Mutating a nanobody against a SPOR domain-containing protein

The target is a SPOR domain-containing protein from an unclassified Caudoviricetes virus, and the sequence used may be just one domain of it. All structures here are predictions, and each effect on binding is computed from the modelled interface rather than measured.

Target sequence: MSAKAKATMSRREELRIRERAVCMVYLDTEDVASRSAVERKFIRRQAKRHYKLDHARQHPFVVEFRTDAWDDQYWMMSTKSFRSERSADRAAEKLRKVGLSAVVIDNPLYVG

Starting nanobody (VHH): EVQLVESGGGLVQAGGSLRLSCVASGIDIEDDLLAWYRQPPGNERDWVATIVGDATIYADSVKGRFTVSRDNAKNTLYLQMNSLEPEDTATYYCWDFLEDIWGQGTLVTVSS

A model of the two together, with the target as the first chain:
């Protein structure tokens, strides 16, 4: 998002862009409206959280994770990003210790 | 300024029940990944249960006896502990993955 576009775009419009990005990252589609009520709620919360923490995602790695209770297609992405793959691996291990599957991926929101 | 505060611990006889609470501030816990851990006296912290979205996951040692839930209106995570045994004696902590923060803990003592 350019500084010029940021200056003229409403908060609502910025959040919708983040919602589509969250949906694409976690659910492999930009179609937010077709998601379940639970999925749409998750998307909106993540978008709001990401709006506040946007520049905190300054680093190239994140962790994706899922539980067996979800469809195999659905993964959540960490809001915390990591400068190195090694530190991301340590975070993924924390998630595995609480009963989840976890993998390190390139941060699709990295702007660096 | 993100905080987790546990409460509800105390002394209970074996076979009894307790409900622990973890009140979150500075974050919205709806659909967030949260976990309960416990640290028995003189031992390491052990994972107890995880809640993420609508899914719950339990350590084998507590499955069937403990139930994790959340009340989004109160921004509170709960752990209902039934059929308590002396080996459940521990300080119980809640943990938030996104912020990687812990509460200060609440002590549960189960007497035989």
């Amino acid at each position: 998002m350019s500084a010029k576009a940021k200056a003229t775009m409403s908060r609502r419009e910025e959040l919708r862009i983040r919602e589509r990005a969250v949906c694409m990252v976690y659910l492999d589609t930009e179609d937010v409206a077709s998601r379940s009520a639970v999925e749409r709620k998750f998307i909106r919360r993540q978008a709001k959280r990401h709006y506040k923490l946007d520049h905190a995602r300054q680093h190239p790695f994140v962790v994706e994770f899922r539980t067996d209770a979800w469809d195999d297609q659905y993964w959540m992405m960490s809001t915390k990003s990591f400068r190195s793959e090694r530190s991301a691996d340590r975070a993924a291990e924390k998630l595995r210790k609480v009963g989840l599957s976890a993998v390190v991926i390139d941060n699709p929101l990295y702007v660096g | 300024e993100v905080q987790l505060v546990e409460s509800g611990g105390g002394l209970v006889q074996a076979g009894g029940s307790l409900r622990l609470s973890c009140v979150a501030s500075g974050i919205d816990i709806e659909d967030d990944l949260l976990a309960w851990y416990r640290q028995p006296p003189g031992n390491e912290r052990d994972w107890v249960a995880t809640i993420v979205g609508d899914a719950t996951i339990y350590a084998d040692s507590v499955k069937g006896r403990f139930t994790v839930s959340r009340d989004n209106a109160k921004n509170t995570l709960y752990l209902q502990m039934n059929s308590l045994e002396p080996e459940d004696t521990a300080t119980y902590y809640c943990w938030d993955f996104l912020e990687d923060i812990w509460g200060q803990g609440t002590l549960v003592t189960v007497s035989s």

Residues are numbered sequentially along each chain, without an antibody numbering scheme. In the starting model, the binder's Leu33 (CDR1) and Phe97 (CDR3) both rest on target Leu95, with Leu33 also reaching Phe65 and Leu100, and Phe97 reaching Ser78. Framework residues Tyr37 and Trp47 lie against target Val98. In CDR2, Thr50 hydrogen bonds to the backbone of that valine, Val52 meets target Trp70, Asp54 meets Val38, and Ile57 covers Gly99 and Leu100.

The binder also makes salt bridges, from Glu30 to target Lys41 and Arg45, from Asp32 to Arg49, and from Asp100 to Lys94. Its Leu98 lies against target Arg49 and Thr79. Each round makes one mutation in the template, meaning the best design so far, and is compared with it.

Round 1. Mutating glycine 53 to tyrosine in CDR2 increases predicted affinity. The glycine has no steady contact with the target, and the new ring only grazes target Phe42, while binder Leu98 loses its contact with Arg49. These contacts do little to explain the gain, though a side chain here may help by restricting a flexible loop. Tyr53 is carried into the template.

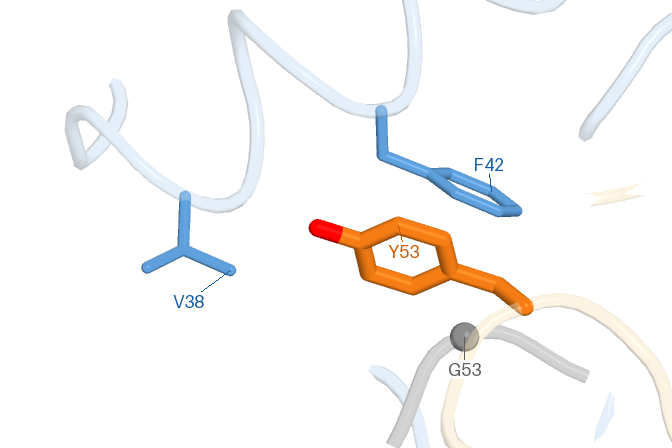
Glycine 53 to tyrosine near target Val38 and Phe42, with the old side chain in gray, the new one in orange and target residues in blue, as in all close-ups. Here and below, any dashes link polar atoms that lie close in one sampled model; the discussion ignores those that don't recur across predictions.

Round 2. With aspartate 100 to tyrosine in CDR3, predicted affinity decreases sharply. The aspartate forms a salt bridge with Lys94 on a target helix, whereas the mutant cannot be placed on the target with confidence. Tyrosine removes the negative charge and adds a bulky ring, and this round cannot separate the two effects. The template keeps Asp100.

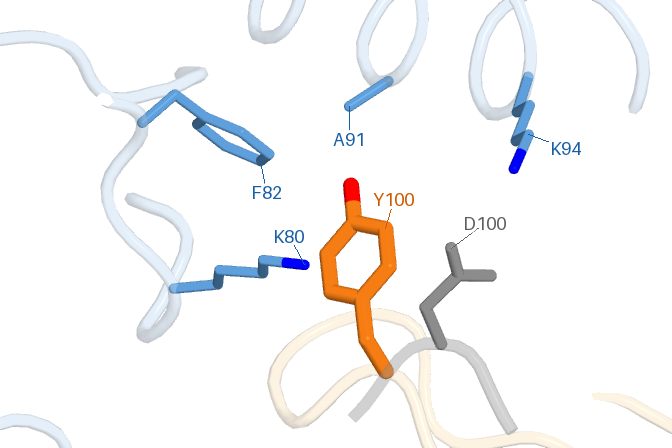
Aspartate 100 to tyrosine, with target Lys80, Phe82, Ala91 and Lys94.

Round 3. Next comes phenylalanine 97 to tryptophan in CDR3, and predicted affinity increases. The phenylalanine lies against target Ser78, Ala91 and Leu95. Tryptophan keeps these partners, extends to the strand residues Val63 and Phe65, and hydrogen bonds to the backbone of Ala91. The larger ring system probably fills the space between helix and strand more completely, and its NH offers a donor that phenylalanine lacks.

The gain comes even though binder Leu33 loses touch with target Phe65, and binder Leu98 with target Leu53 and Thr79. The template now carries Tyr53 and Trp97.

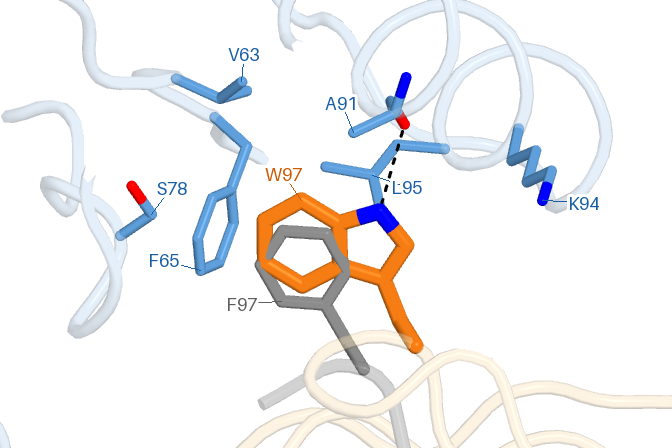
Phenylalanine 97 to tryptophan among target Val63, Phe65, Ser78, Ala91, Lys94 and Leu95.

Round 4. Changing leucine 33 to tryptophan in CDR1 brings a large decrease in predicted affinity. In the template, the leucine nestles against target Leu95 and Leu100, and with tryptophan no reliable complex emerges. Binder Trp97 already occupies part of the same hydrophobic patch, so there may be no room for another large ring. Leu33 stays.

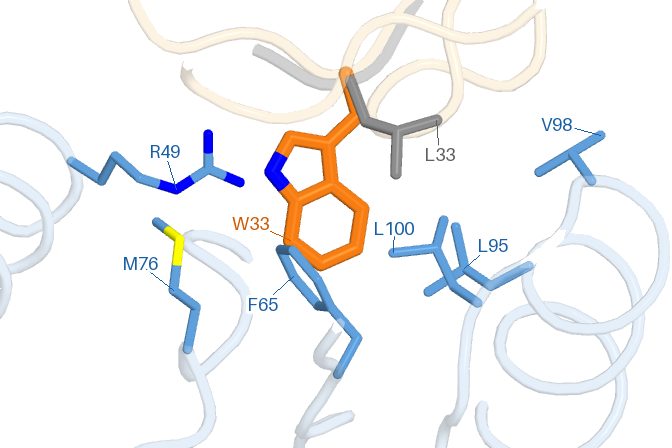
Leucine 33 to tryptophan, with the variant laid onto the earlier design's pose, near target Phe65, Met76, Leu95, Val98 and Leu100.

Round 5. For isoleucine 57 to valine in CDR2, predicted affinity decreases. Isoleucine sits against the target loop residues Gly99 and Leu100, while valine only brushes them and Thr67. Both side chains are branched and nonpolar, but valine is a carbon shorter, so the likely cost is a looser fit against the loop. The mutation is dropped.

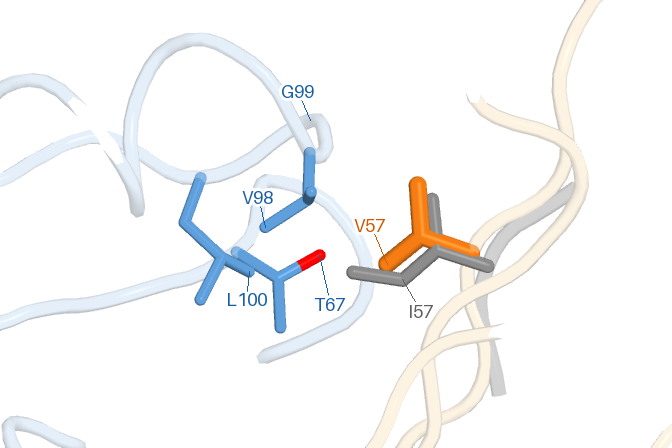
Isoleucine 57 to valine beside target Thr67, Val98, Gly99 and Leu100.

Round 6. The mutation is valine 52 to tryptophan in CDR2, and predicted affinity decreases. Valine contacts target Trp70, whereas the new ring lies against Phe65 and Met76 instead. Elsewhere, binder Asp31 comes away from target Arg49, and binder Tyr53 from Arg45, both contacts present in the current template. The ring finds hydrophobic partners, but apparently by shifting the binder away from the target's basic helix. Val52 is retained.

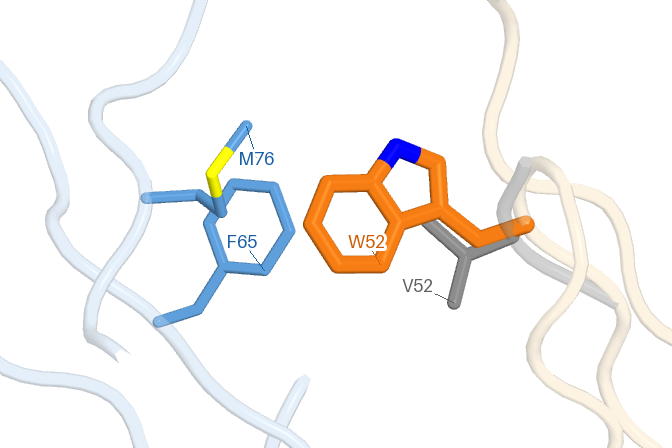
Valine 52 to tryptophan, with the old binder laid onto the new pose, beside target Phe65 and Met76.

Round 7. Replacing isoleucine 57 with serine in CDR2 decreases predicted affinity steeply. Where isoleucine covers target Gly99 and Leu100, the serine variant leaves the binder's position uncertain. Serine is both smaller and more polar than valine, and it fares worse. The series suggests that this position needs enough nonpolar bulk to reach the loop. Ile57 remains in the template.

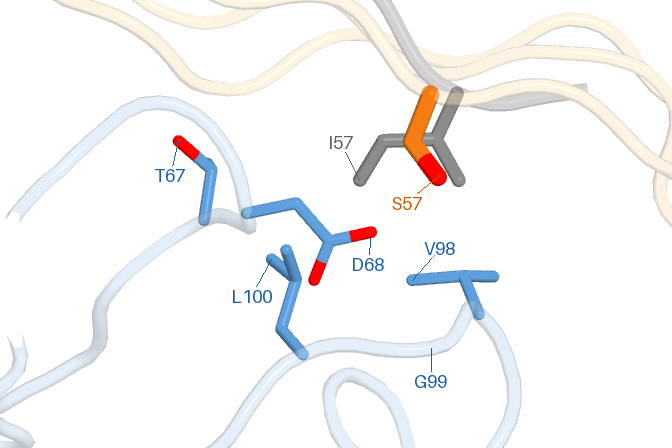
Isoleucine 57 to serine, with target Thr67, Asp68, Val98, Gly99 and Leu100.

Round 8. After tryptophan 97 to methionine in CDR3, predicted affinity decreases greatly. Tryptophan spans target Val63, Phe65, Ser78, Ala91 and Leu95, and the methionine variant yields no dependable pose. Methionine is hydrophobic, but it is narrow and flexible and cannot donate the hydrogen bond to the Ala91 backbone. Hydrophobicity alone seems insufficient here, and the template holds on to Trp97.

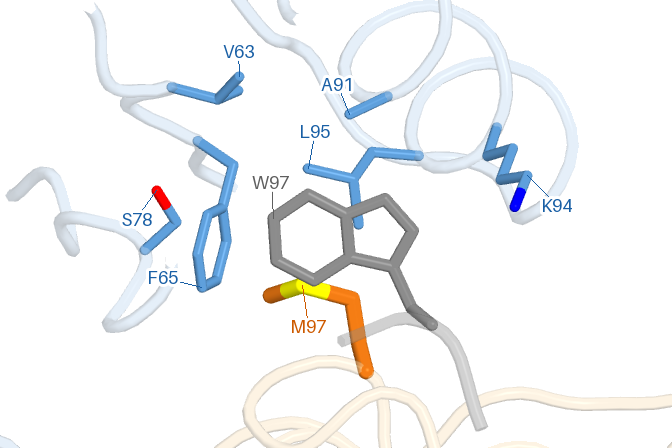
Tryptophan 97 to methionine among target Val63, Phe65, Ser78, Ala91, Lys94 and Leu95.

Round 9. Mutating valine 52 to phenylalanine in CDR2 causes a large decrease in predicted affinity. The template has valine against target Trp70, but the mutant settles into no convincing arrangement. Together with round 6, this suggests that an aromatic ring fits poorly here. Size cannot be the whole explanation, since the larger tryptophan costs less, and the contacts leave that difference unresolved. The template is unchanged.

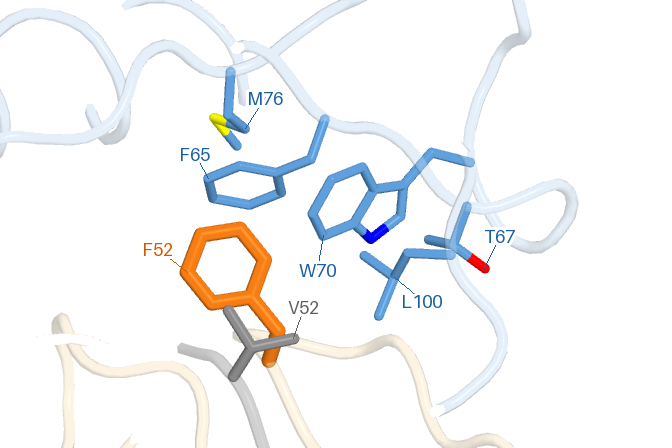
Valine 52 to phenylalanine near target Phe65, Thr67, Trp70, Met76 and Leu100.

Round 10. With tryptophan 97 to tyrosine in CDR3, predicted affinity decreases. Tyrosine keeps only target Leu95, giving up Val63, Phe65, Ser78 and Ala91, including the backbone hydrogen bond. Other binder residues loosen too: Asp31 leaves target Arg49, Leu33 leaves Leu95, and Trp95 leaves Lys94.

Tyrosine costs less than methionine, which fits a preference for a flat ring. Yet neither tyrosine nor the original phenylalanine matches tryptophan, probably because neither has its breadth or a donor in the same place. Trp97 stays.

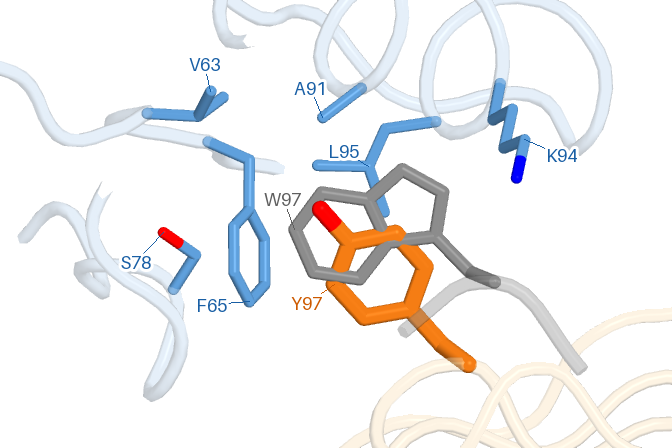
Tryptophan 97 to tyrosine, with target Val63, Phe65, Ser78, Ala91, Lys94 and Leu95.

Round 11. Changing aspartate 100 to glutamine in CDR3 decreases predicted affinity by a wide margin. Glutamine still lies against target Lys94 and hydrogen bonds to it, but the salt bridge is gone, and binder Trp95 loses contact with target Val98. Both neutral replacements tried here, tyrosine and glutamine, bring large decreases. The negative charge therefore seems to matter, although glutamine's extra length may also contribute. Asp100 is kept.

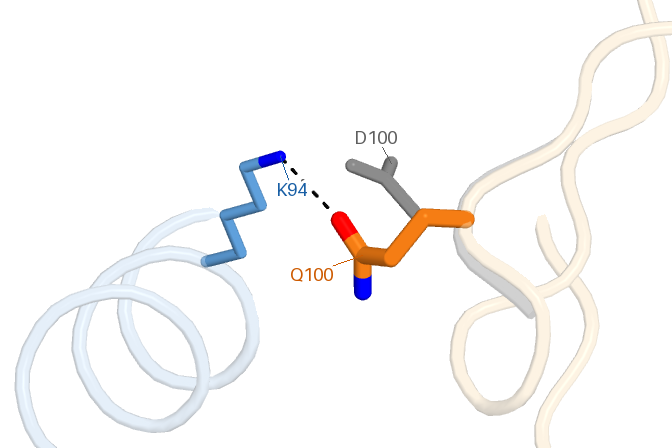
Aspartate 100 to glutamine beside target Lys94.

Round 12. For threonine 50 to tryptophan in CDR2, predicted affinity decreases markedly. Threonine hydrogen bonds to the backbone of target Val98, and with tryptophan the model cannot position the binder reliably. The mutation removes the hydroxyl and puts a large ring where the two proteins come close, so both a lost bond and crowding are plausible causes. The template retains Thr50.

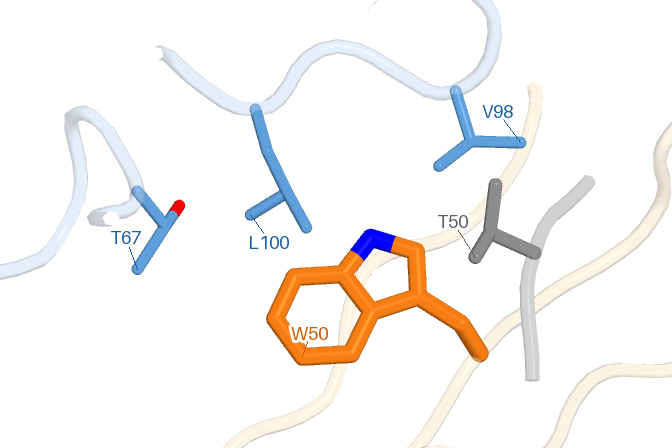
Threonine 50 to tryptophan near target Thr67, Val98 and Leu100.

Round 13. The mutation is threonine 50 to leucine in CDR2, and predicted affinity decreases. Leucine rests against target Val98 but has no way to hydrogen bond to its backbone. Binder Tyr37 also loses target Val98, Leu33 loses Leu100, and Asp31 loses Arg49. Leucine is tolerated better than tryptophan, but both results point to a small hydroxyl-bearing side chain that lets its neighbours sit close. Thr50 stays.

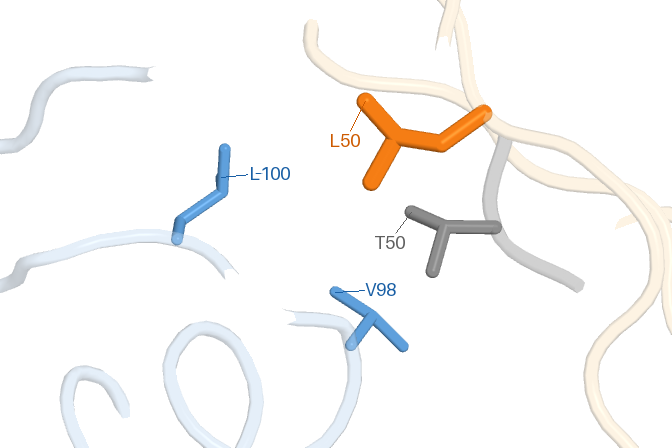
Threonine 50 to leucine beside target Val98 and Leu100.

Round 14. Going from valine 52 to glycine in CDR2 produces a steep decrease in predicted affinity. Glycine has no side chain to set against target Trp70, it may make the loop more flexible, and the resulting complex is too uncertain to interpret. Since both aromatic replacements also fall short, the site appears to suit a compact nonpolar side chain. Val52 remains.

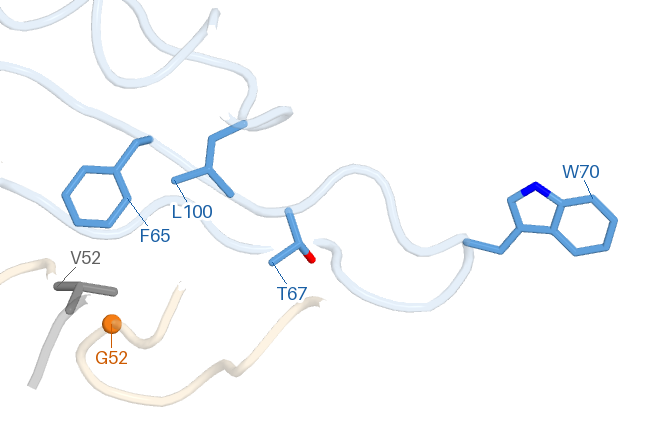
Valine 52 to glycine, with target Phe65, Thr67, Trp70 and Leu100.

Round 15. With leucine 33 to aspartate in CDR1, predicted affinity decreases sharply. Leucine contacts target Leu95 and Leu100, while the aspartate variant has no well-defined placement. A carboxylate among these hydrophobic residues would probably shed water without gaining a charged partner. Taken with round 4, this suggests that the position needs both moderate size and nonpolar character. Leu33 is kept.

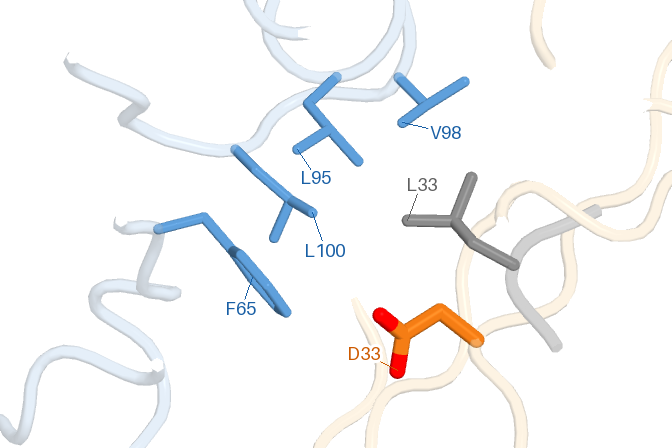
Leucine 33 to aspartate near target Phe65, Leu95, Val98 and Leu100.

Round 16. Mutating leucine 98 to glutamate in CDR3 gives a large increase in predicted affinity. In the template, the leucine lies against target Lys80, whereas glutamate forms a salt bridge with Arg49. An acidic side chain plausibly suits these basic surroundings better than a hydrophobic one.

CDR2 gains contacts as well. The backbone of binder Val52 hydrogen bonds to target Trp70, and Tyr53 now leans on Trp70 and hydrogen bonds to Arg49, although binder Asp31 no longer packs against that arginine. The benefit may therefore include a better seating of the whole binder. Glu98 joins the template.

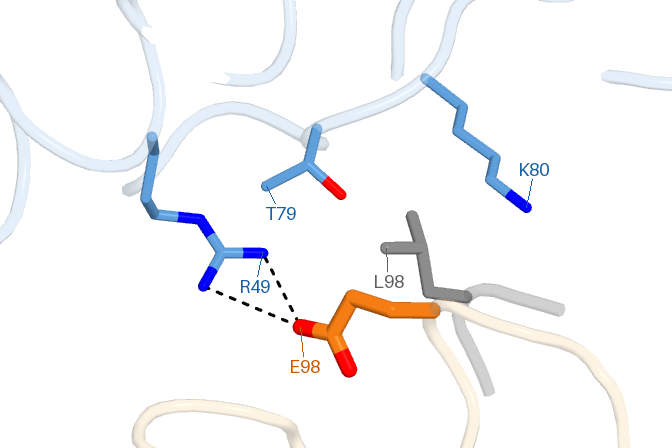
Leucine 98 to glutamate, with target Arg49, Thr79 and Lys80.

The best design overall combines glycine 53 to tyrosine, phenylalanine 97 to tryptophan and leucine 98 to glutamate. Its modelled interface is confident, and its predicted affinity is far higher than that of the starting nanobody.

Final sequence: EVQLVESGGGLVQAGGSLRLSCVASGIDIEDDLLAWYRQPPGNERDWVATIVYDATIYADSVKGRFTVSRDNAKNTLYLQMNSLEPEDTATYYCWDWEEDIWGQGTLVTVSS

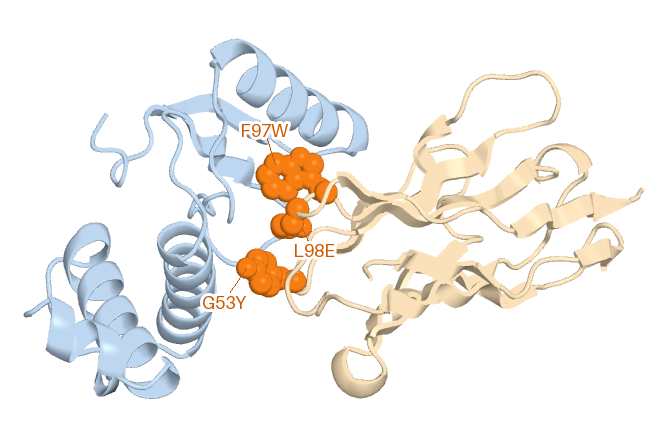
The whole final complex, with the target in pale blue, the binder in pale orange and the side chains that differ from the start as orange spheres.

The predictions favor a binder that fits closely on the target's hydrophobic patch. Tryptophan is the best residue tried at binder position 97, reaching target Val63, Phe65 and Leu95 while bonding to the Ala91 backbone. Around it, the models prefer medium-sized aliphatic side chains: Leu33 on target Phe65, Leu95 and Leu100, Val52 on Trp70, and Ile57 on Gly99 and Leu100. Position 50 is best served by threonine's small hydroxyl-bearing side chain, bonded to the target Val98 backbone. Tyrosine is preferred over glycine at 53, where it ends up against target Arg45, Arg49, Trp70 and Met76.

Toward the target's basic residues, the predictions favor negative charge, above all binder Glu98 facing Arg49 and Asp100 facing Lys94. The final model also pairs binder Glu30 and Asp31 with target Lys48, Glu99 with Lys80, and Asp54 with Lys41 and Arg45, although Asp54 sits near the like-charged target Asp71. No mutation tests those pairs.

The changes to avoid, by these predictions, are large rings at binder positions 33, 50 and 52, trading Thr50 for a nonpolar residue, shrinking the side chains at 52, 57 or 97, placing an acid at 33, and removing the charge at 100.